User: A glutamate on a helix of the target, 50S ribosomal protein L7ae from Bacillota, sits among hydrogen bonds from a nanobody's CDR2 loop. How does the rest of the nanobody meet this protein?

Target sequence: MSKIGAYVGLAQRSGSVLYGEDIICEKKNLAKVVLVSSTATDKYKERILKKMSCPVYIVDGLGEALHREGVNAIAITNDNLAKAVVGVLR

Starting nanobody: QVQLVESGGGLVQAGGSLRLSCAASGRISSSYAMGWFRQAPGKEREFVAAISWGKSVTYYADSVKGRFTISRDNAKNTVYLQMNSLKPEDTAVYYCAASRLFGYDWNEDYVNYWGQGTQVTVSS

Expert: Every structure and binding effect discussed here is computed, not measured. Numbering is sequential along each chain, without an antibody scheme. That glutamate is the target's Glu46, on a helix that also presents Lys45, Leu49 and Lys50. CDR1 and CDR2 meet this helix, while CDR3 pairs with the target strand spanning Val56 to Val59 and reaches the target's Val86 and Arg90. Each design is compared with the parent sequence, meaning the best so far.

User: Does S30D+G54A+Y104L improve complementarity at the interface?

Expert: No, predicted binding worsens. In the parent sequence, the backbones of Ser30 in CDR1 and Gly54 in CDR2 hydrogen-bond to target Lys45 and Glu46 respectively, and Tyr104 in CDR3 rests on target Ser53. The design has no reliable pose, so its contacts are unknown, and no single change can be blamed.

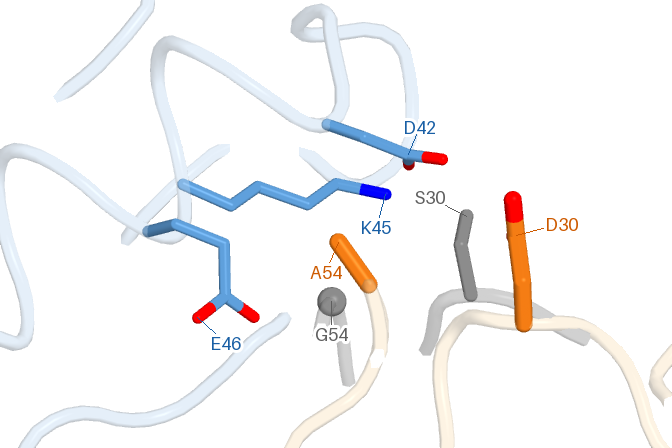
S30D and G54A near target Asp42, Lys45 and Glu46, with old side chains gray, new ones orange and target residues blue. Only one of the repeated predictions is pictured each time, with dashes for its possible hydrogen bonds; the description keeps to bonds found in a majority of the models.

User: If S56N+Y104L+D109A were made, would binding suffer?

Expert: Yes, predicted binding suffers badly. Binder Ser56 in CDR2 bonds to target Glu46 through both backbone and hydroxyl. In CDR3, Tyr104 meets target Ser53 and Asp109 only grazes target Arg90. Asparagine may fail to reproduce serine's short bond, but with combined changes and no dependable pose, that is conjecture.

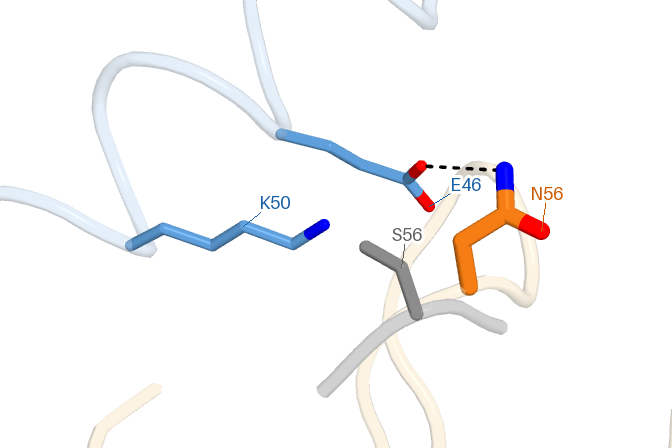
S56N beside target Glu46 and Lys50.

User: Is W53L+G54S+L101G tolerated without loss of affinity?

Expert: No, much of the predicted affinity is lost. Binder Trp53, next to Gly54 in CDR2, covers target Val56 and Ile58, while Leu101 in CDR3 lies against target Pro55 and Tyr57. Shrinking both plausibly removes hydrophobic burial, though the design cannot be placed with confidence and G54S may contribute.

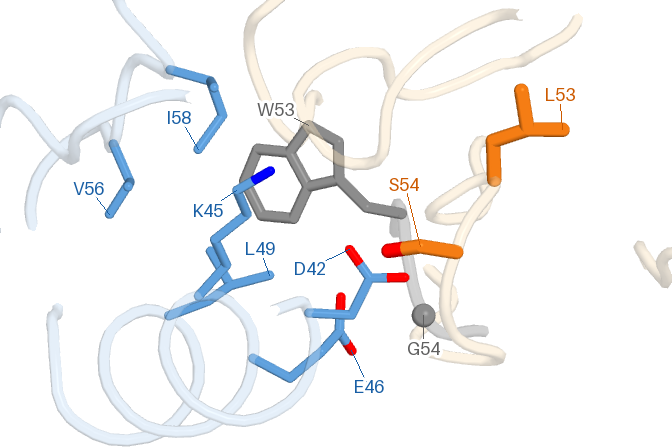
W53L and G54S laid onto the parent sequence's pose, with target Asp42, Lys45, Glu46, Leu49, Val56 and Ile58.

User: Is V57E harmful or helpful to the complex?

Expert: Harmful, according to the prediction. Binder Val57 in CDR2 leans on target Leu49 and Lys50. Glutamate could in principle pair with the lysine, but no trustworthy pose emerges. A charge is probably unwelcome beside the leucine and near target Glu46.

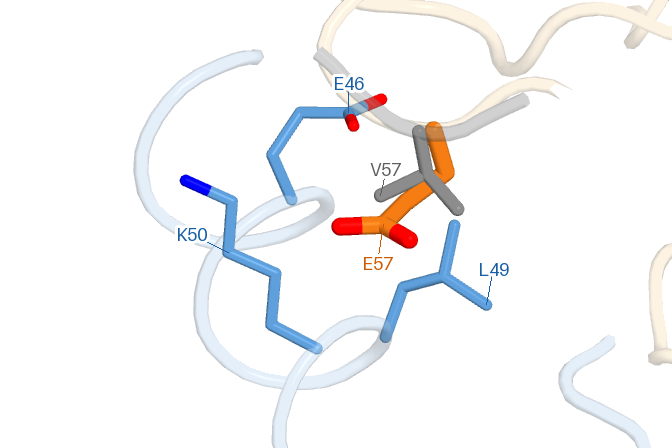
V57E with target Glu46, Leu49 and Lys50.

User: Does V57D leave binding intact?

Expert: No, it severely impairs predicted binding, again without a settled pose. Aspartate has even less hydrocarbon than glutamate to replace valine's contact with target Leu49. Together, the two acids suggest that this position prefers a nonpolar side chain.

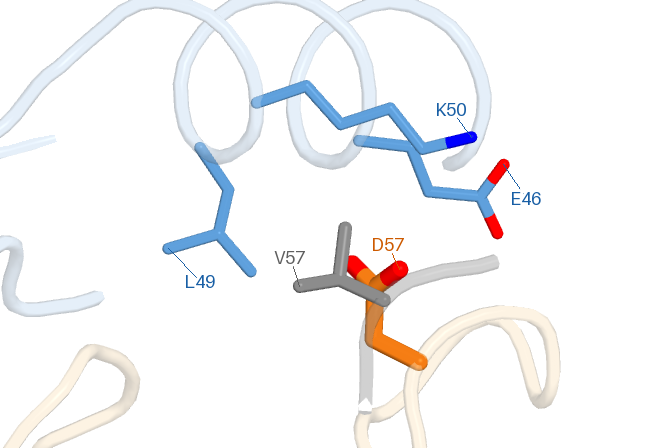
V57D with target Glu46, Leu49 and Lys50.

User: Does S52Y+R100K+Y110V cost us anything in binding?

Expert: Yes, predicted binding drops. Binder Ser52 in CDR2 hydrogen-bonds to target Glu46. In CDR3, Arg100 bonds to the backbone of target Ile58 and forms a salt bridge with target Asp60, while Tyr110 contacts target Val86 and Arg90. Lysine keeps arginine's charge but lacks its branched hydrogen-bonding head. The new arrangement is uncertain, however, and any of these changes could be responsible.

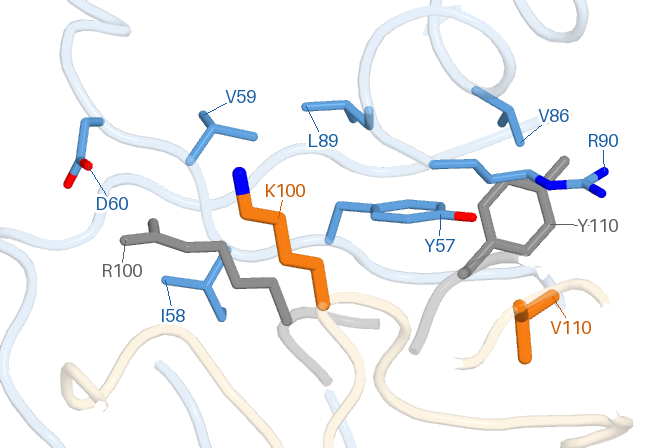
R100K and Y110V with target Tyr57, Ile58, Asp60, Val86 and Arg90.

User: Does G54N improve the fit to the target?

Expert: No, modelled binding worsens sharply. Binder Gly54 offers its backbone to target Glu46, and with asparagine there is no credible pose. Since this change stands alone, glycine itself appears important, perhaps because the turn needs its unusual backbone freedom or has little room for a side chain.

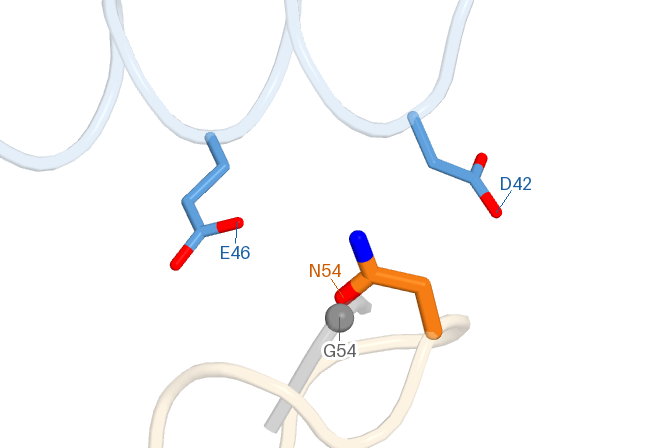
G54N near target Asp42 and Glu46.

User: If S31N were made, would binding suffer?

Expert: No, predicted binding actually improves. Binder Ser31 in CDR1 only brushes target Ser38 and Ile58. Asparagine settles against both and hydrogen-bonds to target Lys45, and binder Arg100 also gains packing against Ile58. The longer, neutral amide seems to span a gap that serine leaves open. S31N joins the parent sequence.

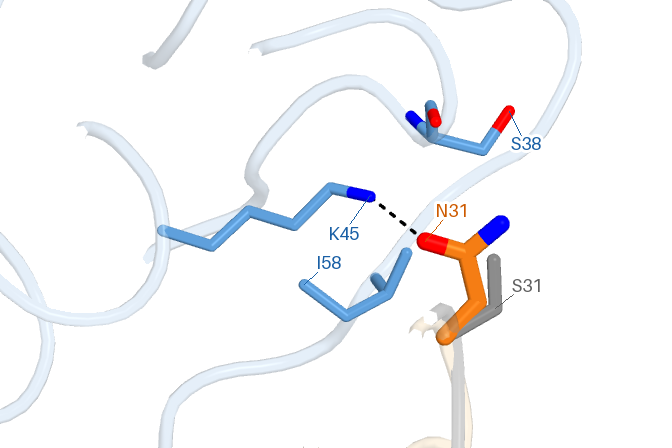
S31N with target Ser38, Lys45 and Ile58.

User: Is G54D+D109N+V111I tolerated without loss of affinity?

Expert: No, predicted affinity falls steeply. Binder Asp54 lacks glycine's backbone bond to target Glu46, the pose shifts, and binder Trp53 loses contacts with target Lys45, Glu46 and Ile58. CDR3 positions 109 and 111 have little or no contact before and nothing steady afterward. Repulsion between Asp54 and the target's glutamate is a plausible cause, though it is not isolated.

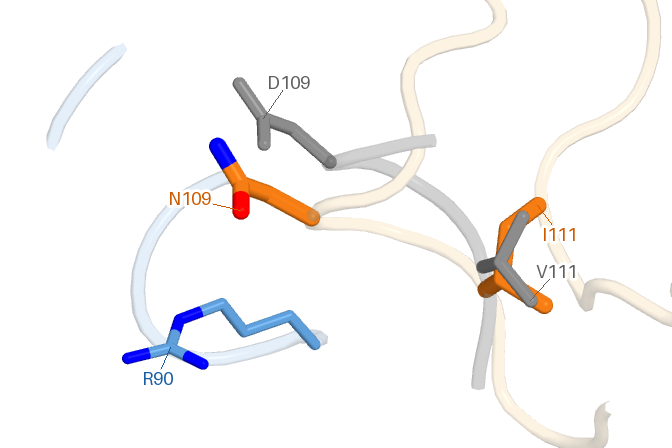
D109N and V111I with target Arg90.

User: Is F102Y+G103T+N112H harmful or helpful to the complex?

Expert: Helpful, as computed. In CDR3, Tyr102 keeps phenylalanine's contact with target Leu49 and its backbone bond to target Val56. Thr103 rests on target Pro55, which glycine hardly reaches. Where Asn112 only skims target Leu89, His112 bonds to that residue's backbone and to target Tyr57, and lies against Tyr57 and target Arg90. Elsewhere, binder Ser56 gains packing against target Glu46, while binder Tyr110 leaves target Val86. Broader coverage probably helps, but the credit belongs to the set, and all three changes enter the parent sequence.

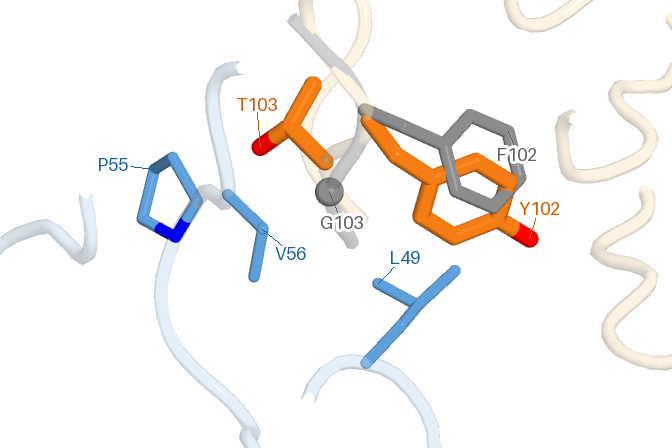
F102Y and G103T with target Leu49, Pro55 and Val56.

User: Does L101Q+Y104S+H112N leave binding intact?

Expert: No, it greatly impairs predicted binding. The binder gives up the leucine on target Pro55 and Tyr57, the tyrosine on target Ser53, and the histidine reaching target Tyr57, Leu89 and Arg90. No convincing pose remains, possibly because CDR3 loses so much packing surface at once.

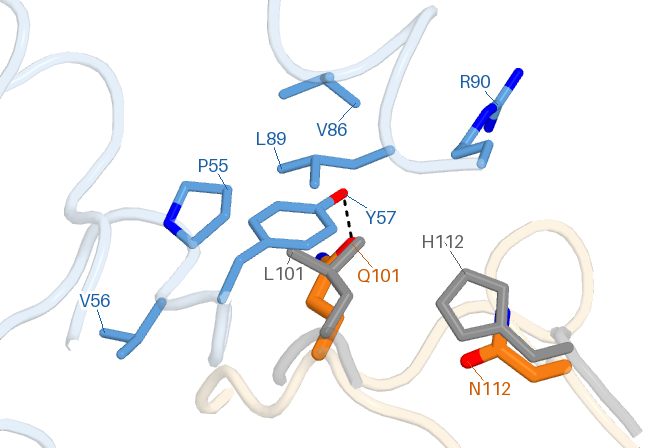
L101Q and H112N with target Pro55, Tyr57, Leu89 and Arg90.

User: Does N31G cost us anything in binding?

Expert: Yes, the predicted loss is large. Glycine has no side chain to replace binder Asn31 against target Ser38, Ile58 and Lys45, and it may also loosen CDR1. Although the new pose is unresolved, the result supports a role for the asparagine side chain.

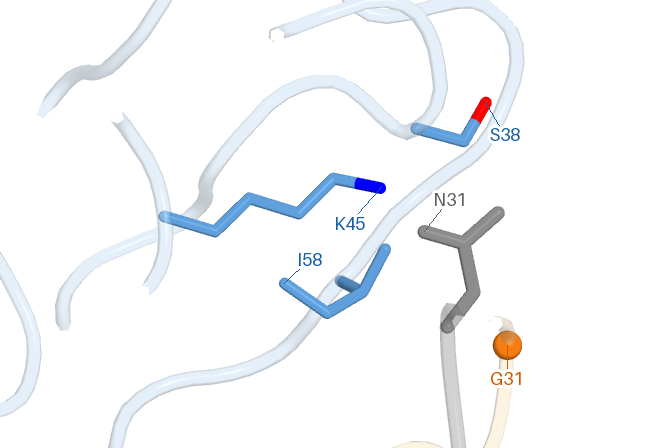
N31G with target Ser38, Lys45 and Ile58.

User: Does Y102W improve complementarity at the interface?

Expert: Yes, predicted binding improves. Binder Trp102 keeps the contact with target Leu49 and the backbone bond to target Val56, while binder Thr103 loses its packing against target Pro55. These contacts do not explain the gain, though the larger ring may cover the leucine better. The parent sequence now carries Trp102.

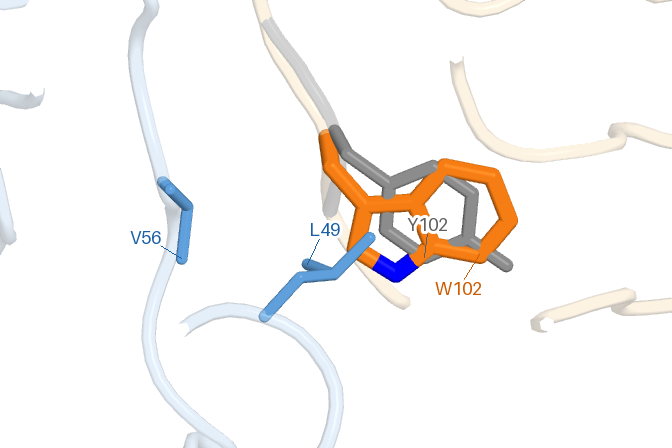
Y102W with target Leu49 and Val56.

User: If L101Q were made alone, would binding suffer?

Expert: Yes, computed binding suffers heavily. Binder Gln101 still touches target Tyr57 and even hydrogen-bonds to it, but leucine's contact with target Pro55 disappears. Proline and an aromatic ring offer a largely nonpolar surface, where a new bond apparently cannot repay the lost packing and the cost of stripping water from an amide.

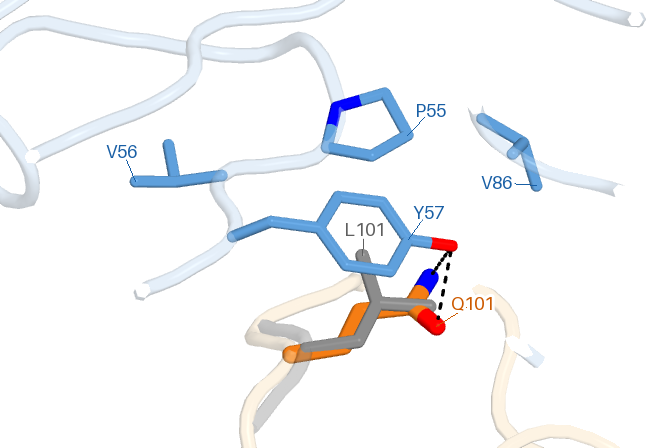
L101Q with target Pro55, Val56, Tyr57 and Val86.

User: Is N31F+G54A+R100H tolerated without loss of affinity?

Expert: No, expected affinity is far lower. Binder Phe31 retains target Ile58 but loses Ser38 and the bond to Lys45. Binder Ala54 touches target Glu46 without glycine's backbone bond. Binder His100 stays against target Tyr57 and bonds to the backbone of target Leu89, but forfeits arginine's links to target Ile58 and Asp60. Binder Trp53 and Lys55 lose contacts too, so the damage may have several sources.

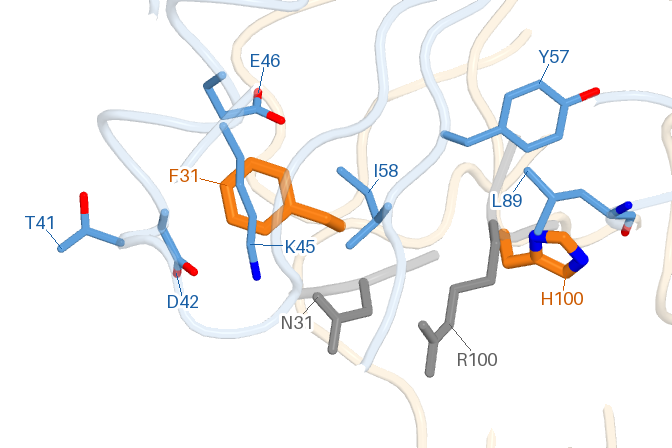
R100H and N31F with target Lys45, Glu46, Tyr57, Ile58 and Leu89.

User: Is W102I harmful or helpful to the complex?

Expert: Very harmful, in the prediction. Binder Ile102 still meets target Leu49 and bonds to the backbone of target Val56, and binder Thr103 regains target Pro55. However, target Glu46 loses its backbone bond from binder Lys55 and its packing with binder Ser56. A broad aromatic ring may help seat CDR2 in a way that a smaller, branched side chain cannot.

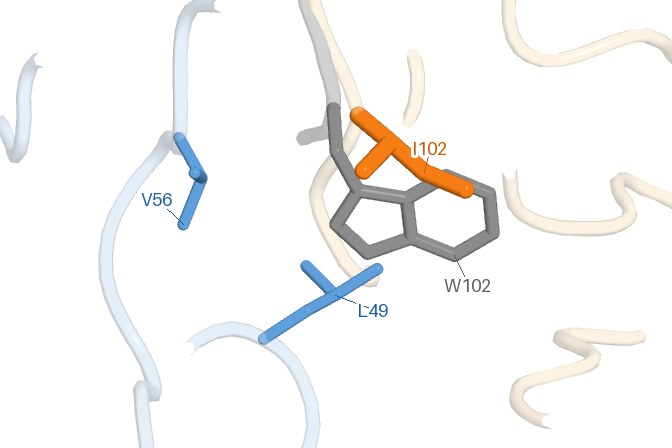
W102I with target Leu49 and Val56.

User: Does N31D+L101Q+W102Y leave binding intact?

Expert: No, it strongly impairs modelled binding. Binder Asp31 forms a salt bridge with target Lys45, but loses target Ser38 and sits near the like charge of target Asp60. Binder Gln101 again trades target Pro55 for a bond to target Tyr57, while binder Tyr102 keeps tryptophan's contacts. In CDR2, Trp53 and Lys55 also lose contacts. Glutamine at 101 and tyrosine at 102 each fare worse in single comparisons, so the effect of N31D remains unclear.

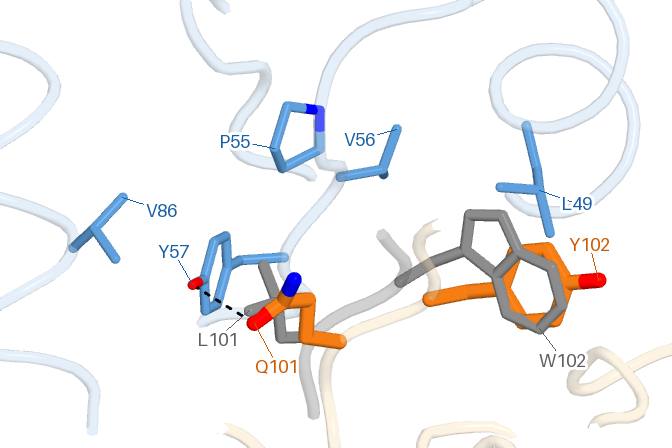
W102Y and L101Q with target Leu49, Pro55, Val56, Tyr57 and Val86.

User: Which design is best overall?

Expert: The one carrying S31N+F102W+G103T+N112H relative to the start. It is predicted to bind far better than the starting nanobody, and its interface is modelled with confidence.

Its sequence: QVQLVESGGGLVQAGGSLRLSCAASGRISSNYAMGWFRQAPGKEREFVAAISWGKSVTYYADSVKGRFTISRDNAKNTVYLQMNSLKPEDTAVYYCAASRLWTYDWNEDYVHYWGQGTQVTVSS

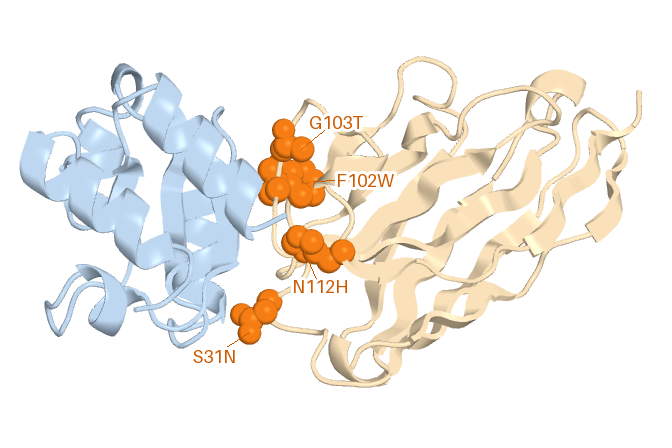
The whole final complex, with the target pale blue, the binder pale orange and side chains that differ from the start as orange spheres.

User: What does this target want from a binder?

Expert: At the helix, the predictions favor a compact CDR2 turn around target Glu46, with hydroxyls from binder Ser52 and Ser56 and backbone bonds from Gly54, Lys55 and Ser56. They also favor a neutral amide at binder position 31, reaching target Lys45 and Ile58.

Across helix and strand, they favor hydrophobic cover: binder Trp53, Val57 and a large aromatic at 102 around target Leu49, and binder Leu101 over target Pro55 and Tyr57. The backbones of binder Arg100 and Trp102 pair with the strand, and the arginine meets target Asp60. At the edges, binder Tyr104 contacts target Ser53, binder Tyr110 contacts target Val86, and binder His112 reaches target Leu89 and Arg90. The value of these edge residues is less certain because, like Ser52, Trp53, Ser56 and Arg100, they change only in combination.

On the binder, the predictions argue against replacing Gly54, putting an acid at 57, removing the side chain at 31, making 101 polar or shrinking the ring at 102. An added hydrogen bond or salt bridge does not ensure better predicted binding when packing is lost along with it.